Researcher: The target is the thioredoxin fold protein from Giardia intestinalis.

Target sequence: MYLELNALSNAYAVDVAIQHETARIVVVRFGLPDTAACTEMDELLAETMVRLSRMAIFYVVDRNVVSGFDELYELEDDDFALLFYYKGRRMQCDFGRFGRYKLTIVPPSTDTFIDLISELYYNAQLGRFSCTSPWQP

Starting binder: MSRKEEIIKEISENTDAIKKKFKSEKAFNKFFVDFRALIDLANDDDEEKVEKVLKKVIDYYKKNQ

Structure prediction before any mutation:
């Protein structure tokens, strides 16, 4: 069964999506849908969406449709980035060399991605807005 | 109607009403990008800074109506 990802078409919708969810991790993929890496990430998101629905909700933003986030999150050299939020606040997750708030490479497996979301959710439940990724790119 | 469809519908209906308050779609979009930037800046675990930043955003919006 193919499941459609939740697309956000403007920055207001992005803000509402981030602010509205009070219990789960909000995952937003900012990306260029024409790229192979972004497509691969979206396939992984679609594959895991139902299994992770108790811990996270997924949204996608087409950077060709919604302007401004490229500069905000320094995405000029990235085909996509996942950002993570909890209760309206950006979460930080240590991905080693590539920063503390965005994931810009596709996890090697669904299990790896599930482990990442579980770690974020666990820390969020403890009132923490940062964690160390169980997987280092 | 599924929960997903209900959320999408709610966002769509409120978007049109909020968008009308801005001179253009570009201004509407820029405001919320700037708003997210200010929230992200304020969320470095300083509650006084968060309150100050939010107050500035609110005052800007009031001034530019």

Modeller: All structures and binding effects here are computed predictions, not measurements.

Researcher: In the first trial, what do binder mutations Thr15 to Val in helix 1 and Arg36 to Thr in helix 2 do to affinity?

Modeller: They sharply reduce predicted affinity, so the starting binder remains the template. Its Thr15 only grazes the target, but its Arg36 forms a salt bridge with target Asp15, rests against Ile18 and hydrogen-bonds to the Gly88 backbone. Losing that long, charged side chain is the likelier cause, though the variant cannot be placed reliably.

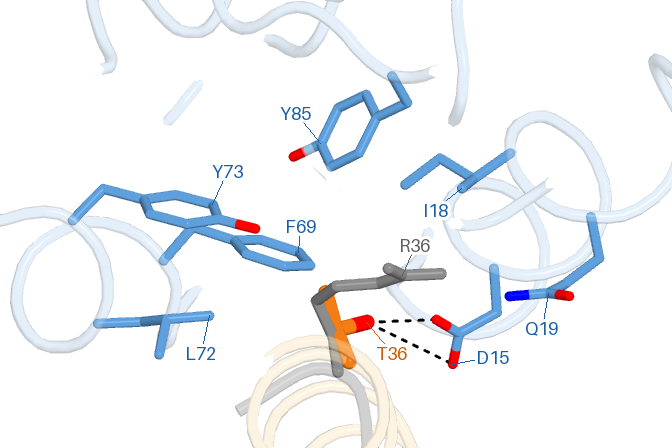
Binder Arg36 to Thr, with the old side chain gray, the new one orange and target residues, including Asp15 and Ile18, blue. In every panel, a dashed line is a polar contact in that particular model; the description keeps to bonds found in a majority of the models.

Researcher: Is binding impaired by Val33 to Ile and Leu41 to Tyr, both in the binder's helix 2?

Modeller: Not at all; predicted binding is enhanced, and this becomes the template. Ile33 keeps valine's contacts with target Gly68 and Phe69 and also reaches Ala11. Tyr41 brushes target Leu72, where leucine had no stable contact. Helix 1 trades some packing for hydrogen bonds to target Tyr12 and Gln19. Either larger side chain could be responsible.

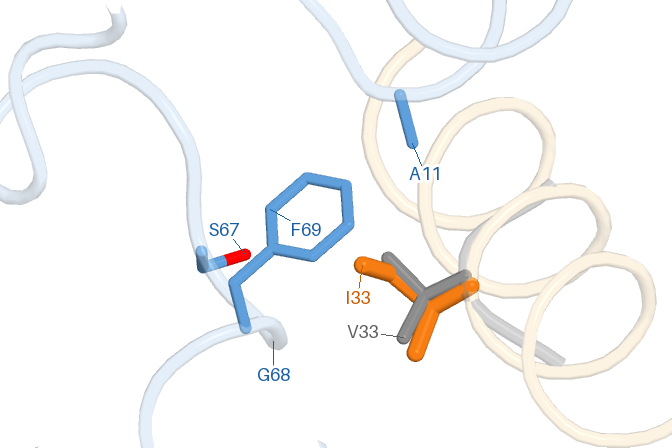
Binder Val33 to Ile, with target Ala11, Gly68 and Phe69.

Researcher: Does the binder stick better with Ile39 to Val in helix 2 and Asp44 to Asn in the following loop?

Modeller: No, predicted binding stays roughly where it was, and the template stands. Binder position 39 is marginal to the interface either way. Neutral Asn44 loses the salt bridge to target Arg90 but keeps the hydrogen bond to Gln92, suggesting that this bridge is dispensable here.

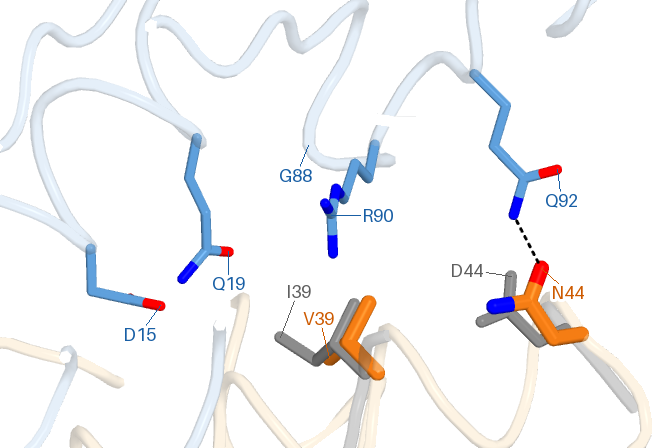
Binder Asp44 to Asn and Ile39 to Val, with target Gly88, Arg90 and Gln92.

Researcher: What does Asp40 to Gln, in the binder's helix 2, do to affinity?

Modeller: It greatly reduces predicted affinity. Asp40 hydrogen-bonds to target Tyr73 and lies against Arg90, forming a salt bridge. The longer, uncharged glutamine merely skims that arginine, and binder Asp44 loses its bridge to it too. This site appears to need a short, acidic side chain.

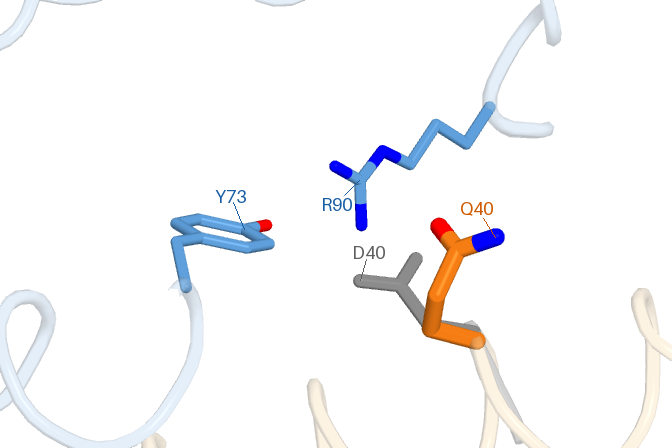
Binder Asp40 to Gln, with target Tyr73 and Arg90.

Researcher: Is binding impaired by Phe28 to His and Phe32 to Val in the binder's helix 2?

Modeller: Yes, it is predicted to be impaired. His28 still meets target Tyr12, and Val32 still meets target Ala11, Tyr12 and Asp15, but binder Asn29 loses its hydrogen bonds to the target backbone. The phenylalanines probably offer more nonpolar surface, although this trial cannot separate their contributions.

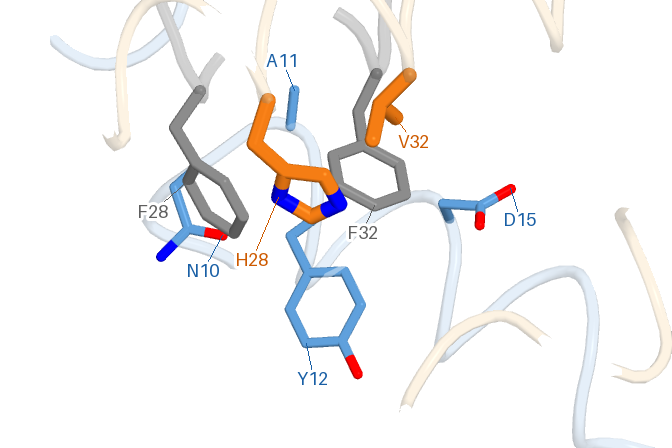
Binder Phe32 to Val and Phe28 to His, with target Ala11, Tyr12 and Asp15.

Researcher: Do Phe32 to Ala in helix 2 and Asp44 to Glu in the loop make the binder stick better?

Modeller: No, they make modelled binding worse. Ala32 retains target Ala11 and Tyr12 but no longer reaches Asp15, while Glu44 preserves the links to target Arg90 and Gln92. Removing the ring may leave a gap, but the loop mutation could also contribute.

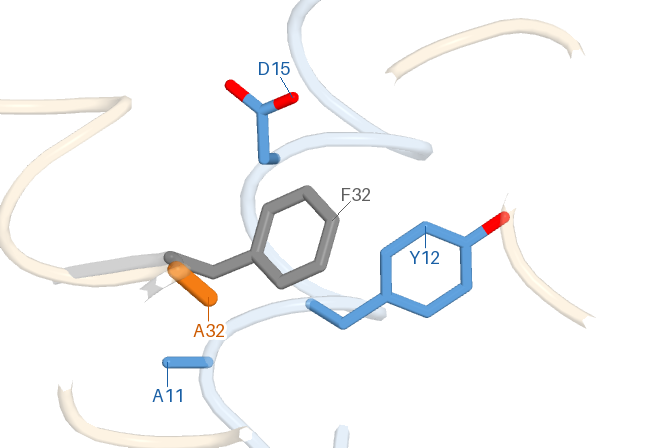
Binder Phe32 to Ala, with target Ala11, Tyr12 and Asp15.

Researcher: What happens to affinity with binder Phe35 to Asn in helix 2 and Asn43 to Pro in the loop?

Modeller: It is predicted to fall. Phe35 leaned on target Asp15 and Asn43 on target Arg89; neither replacement holds a contact. The binder shifts, and its Asp40 loses the salt bridge to target Arg90. Lost ring packing or proline's restricted backbone might explain the movement.

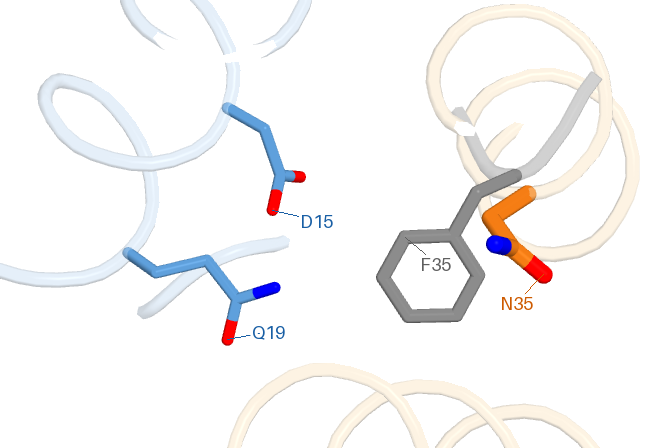
Binder Phe35 to Asn, with target Asp15 and Gln19.

Researcher: Is binding impaired by Arg36 to Asn alone, in the binder's helix 2?

Modeller: Yes, severely, according to the prediction. In the template, Arg36 pairs with target Asp15, lies against Ile18 and Leu72, and bonds to the Gly88 backbone. No reliable bound arrangement emerges with asparagine. This isolates the arginine's importance, which presumably comes from its charge and reach.

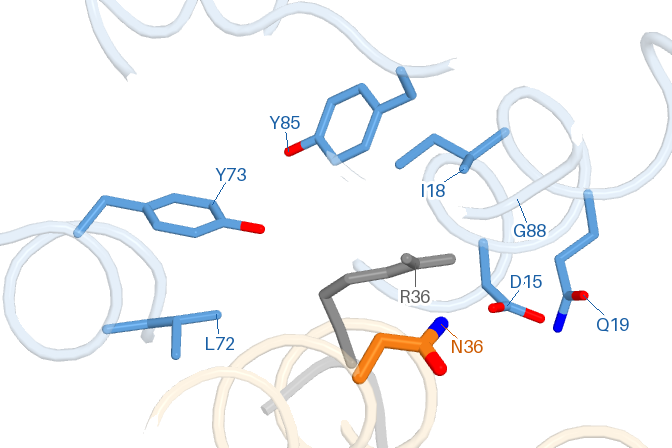
Binder Arg36 to Asn, overlaid on the template's pose, with target Asp15, Ile18, Leu72 and Gly88.

Researcher: Does the binder hold on better with Thr15 to Trp and Asp16 to Ile in helix 1?

Modeller: No, computed binding is worse. Trp15 settles against target Tyr12, which threonine only brushed, but Ile16 cannot make aspartate's hydrogen bond to that tyrosine. The added packing may not repay the lost polar contact.

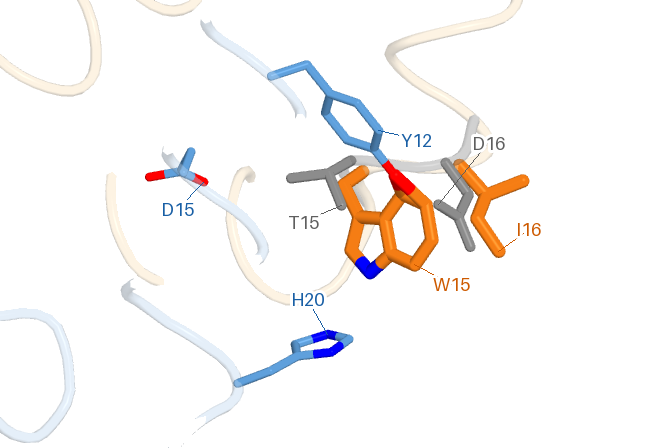
Binder Thr15 to Trp and Asp16 to Ile, with target Tyr12, Asp15 and His20.

Researcher: What do Asn29 to Asp and Ile33 to Ala, in the binder's helix 2, do to affinity?

Modeller: They raise predicted affinity, and both enter the template. Asp29 keeps the backbone hydrogen bond to target Ala11, loses the one to Ser67, and nestles against Asn10 and Ala11. Ala33 gives up target Ala11 but retains Gly68 and Phe69. Binder Asp34 gains packing with target Leu72, and binder Arg36 with target Asp15 and Phe69, although helix 1 loses hydrogen bonds. Helix 2 may sit more snugly, through either mutation or both.

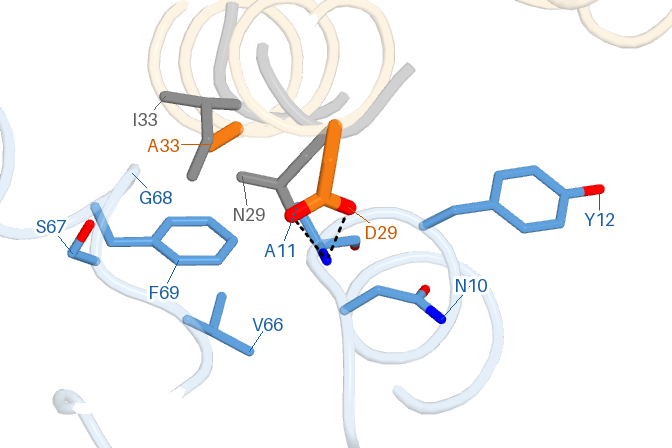
Binder Asn29 to Asp and Ile33 to Ala, with target Asn10, Ala11, Gly68 and Phe69.

Researcher: Is binding impaired by Lys49 to Tyr in the binder's helix 3?

Modeller: No, it is predicted to be enhanced, and Tyr49 joins the template. Lysine hardly reached target Glu74, whereas tyrosine hydrogen-bonds to the backbone of target Leu72. Binder Asp40 also gains a salt bridge to target Arg90 as binder Asp44 loses its own. The rigid ring plausibly holds its hydroxyl where it can anchor helix 3.

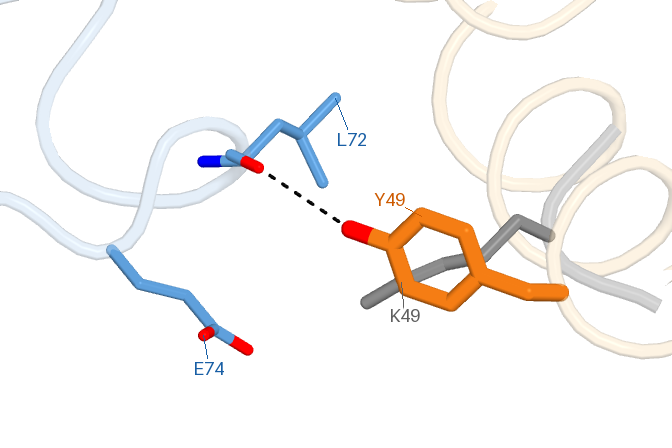
Binder Lys49 to Tyr, with target Leu72 and Glu74.

Researcher: Do Asp34 to Ile in helix 2 and Gln65 to Lys at the C-terminus make the binder stick better?

Modeller: No, predicted binding is much worse. Asp34 sits near the like-charged target Glu71 but packs against Leu72. Isoleucine removes that charge yet makes only glancing contact, and binder Lys30 loses its salt bridge to target Glu71. Binder position 65 has no lasting contact either way, so suspicion falls on position 34.

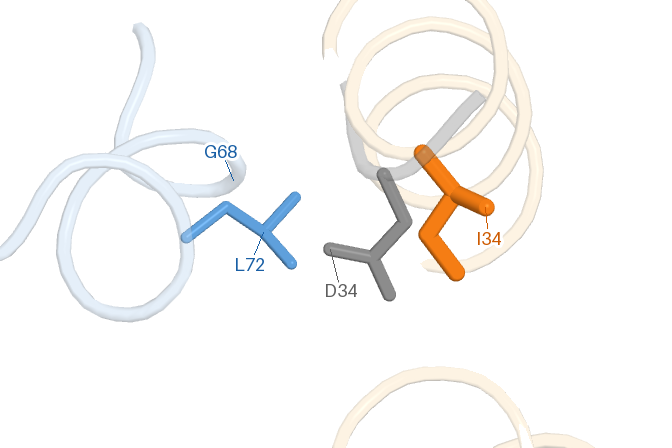
Binder Asp34 to Ile, with target Gly68 and Leu72.

Researcher: What does binder Asp34 to Ile do to affinity when paired with Asp44 to Glu in the loop?

Modeller: The pair reduces modelled affinity steeply. Ile34 again only grazes target Leu72. Asp44 engaged target Gln92, Arg100 and Tyr101, of which glutamate keeps only Gln92. The binder shifts and its Asp29 loses packing, so the disturbance extends beyond the mutated sites.

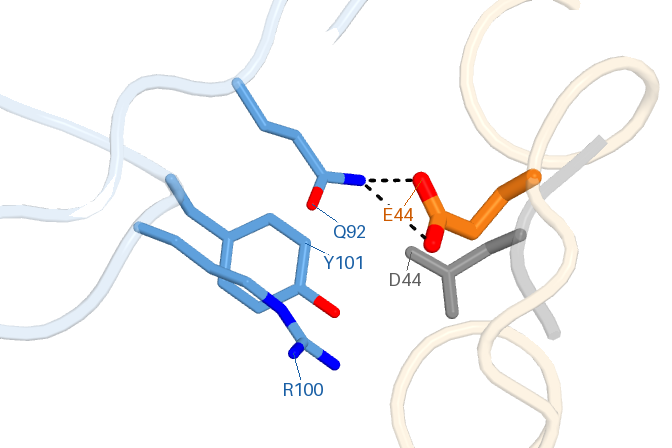
Binder Asp44 to Glu, with target Gln92, Arg100 and Tyr101.

Researcher: Does Lys30 to His, in the binder's helix 2, impair binding?

Modeller: Yes, the predicted loss is large. Histidine still touches target Gly68 but lacks lysine's salt bridge to Glu71, probably because it is shorter and mostly uncharged. The bridge between binder Asp40 and target Arg90 also disappears.

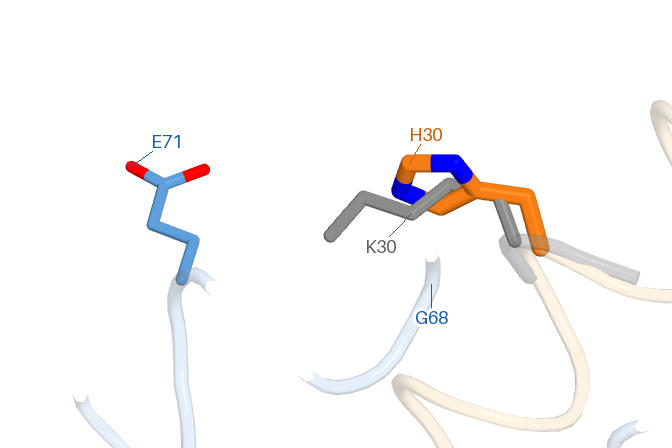
Binder Lys30 to His, with target Gly68 and Glu71.

Researcher: Does the binder stick better with Asp44 to Glu in the loop and Tyr49 to Lys in helix 3?

Modeller: No, expected binding is about the same, so the template keeps Asp44 and Tyr49. Lys49 forfeits the backbone bond to target Leu72. Glu44 loses aspartate's hydrogen bonds, rests on target Tyr101 and switches its salt bridge from target Arg100 to Arg90. That rearrangement may compensate for losing Tyr49.

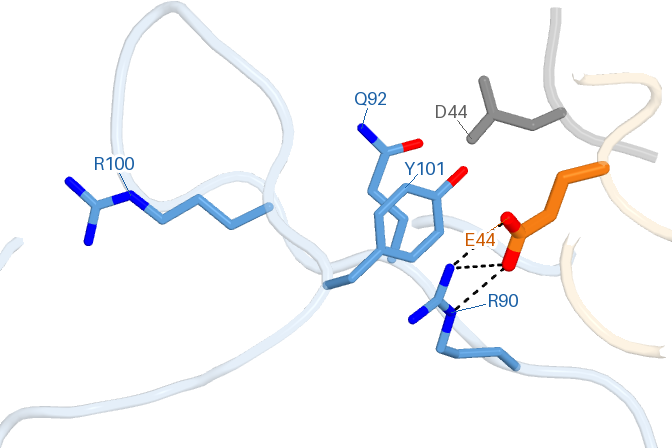
Binder Asp44 to Glu, with target Arg90, Gln92, Arg100 and Tyr101.

Researcher: How do Asp29 to Asn and Tyr41 to Glu, in the binder's helix 2, affect affinity?

Modeller: They lower predicted affinity greatly. Asn29 holds on to target Ala11 but loses Asn10. Tyr41 bonded to the target's Leu72 backbone and lay against Tyr101, whereas glutamate finds no steady partner, and the binder moves. Losing the ring looks costly, but neither mutation is isolated.

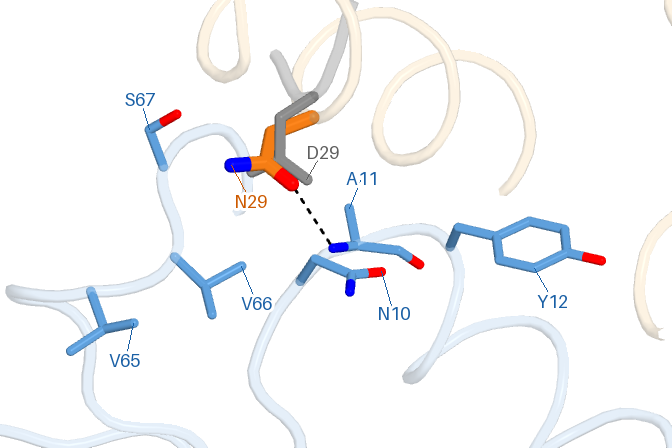
Binder Asp29 to Asn, with target Asn10, Ala11 and Ser67.

Researcher: Is binding impaired by binder Tyr41 to Leu in helix 2 and Asn43 to Ala in the loop?

Modeller: Yes, modelled binding is far weaker. Leu41 just brushes target Leu72, with neither tyrosine's hydrogen bond nor its contact with target Tyr101. Ala43 loses only a faint contact with target Arg89, making the tyrosine the likelier explanation.

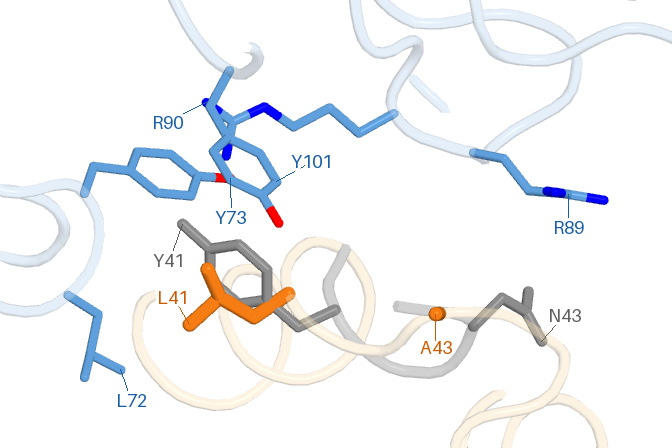
Binder Tyr41 to Leu and Asn43 to Ala, with target Leu72, Arg89 and Tyr101.

Researcher: Does Asp34 to Ile by itself, in helix 2, make the binder stick better?

Modeller: No, this mutation alone makes predicted binding much worse. Its contact with target Leu72 fades, and binder Thr15 and Asp29 lose their packing around target Asn10 to Tyr12. The branched side chain may seat the helix differently, outweighing any relief of charge repulsion.

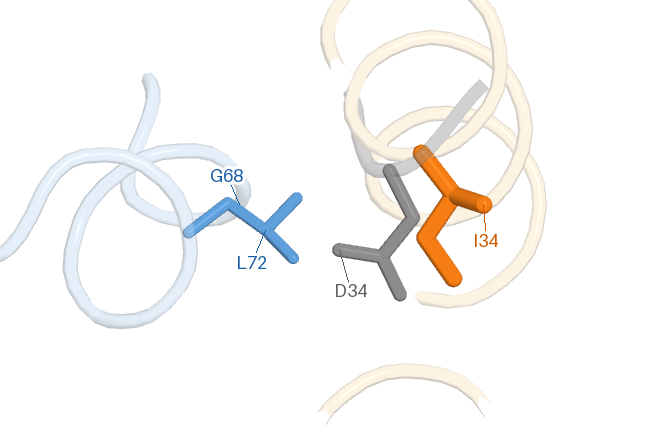
Binder Asp34 to Ile, with target Gly68 and Leu72.

Researcher: What does Asp44 to Glu alone, in the binder's loop, do to affinity?

Modeller: It sharply reduces computed affinity. Glu44 keeps the links to target Gln92 and Arg100, but packs against Tyr101 instead of hydrogen-bonding to it, and binder Tyr41 loses contact with that ring. The extra length may crowd this corner, though the contacts don't explain why glutamate is tolerated alongside binder Lys49.

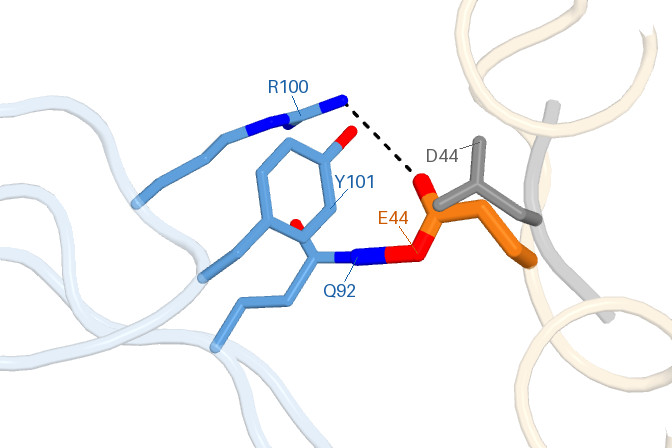
Binder Asp44 to Glu, with target Gln92, Arg100 and Tyr101.

Researcher: Which design is best overall?

Modeller: The template carrying Asn29 to Asp, Val33 to Ala, Leu41 to Tyr and Lys49 to Tyr. It is predicted to bind far better than the start, with a confidently modelled interface.

Final binder: MSRKEEIIKEISENTDAIKKKFKSEKAFDKFFADFRALIDYANDDDEEYVEKVLKKVIDYYKKNQ

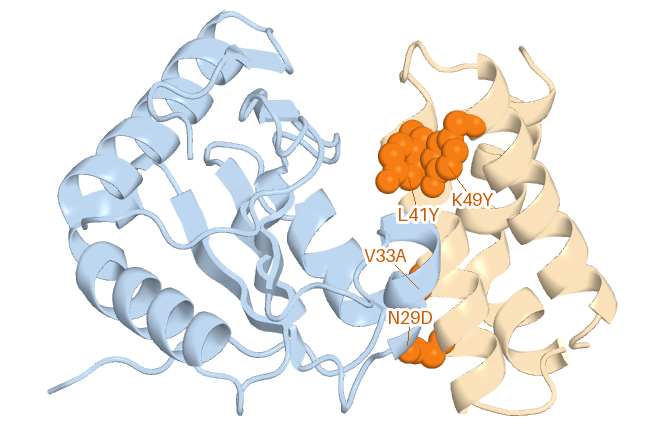
The final complex, with the target pale blue, the binder pale orange and side chains that differ from the start as orange spheres.

Researcher: What does this target want from a binder?

Modeller: The predictions favor an interface carried by helix 2, with well-placed charges: binder Arg36 facing target Asp15, binder Asp40 facing target Arg90 and Tyr73, and binder Lys30 facing target Glu71. Each is costly to replace on its own.

They also favor binder tyrosines at 41 and 49, bonding to the target's Leu72 backbone, and Asp29, Phe32 and a small Ala33 in the binder against the target's Asn10 to Tyr12 and Gly68 to Phe69 stretches. Of these, only Tyr49 is supported by a single mutation, and isoleucine at 33 also appears in an improved design.

In the binder, they argue against shortening Arg36, neutralizing Asp40 or Lys30, stripping aromatic rings from helix 2, and lengthening Asp44 while Tyr49 is present. They also favor Asp34 over isoleucine despite the nearby target Glu71: removing an apparent charge clash can cost more than it gains.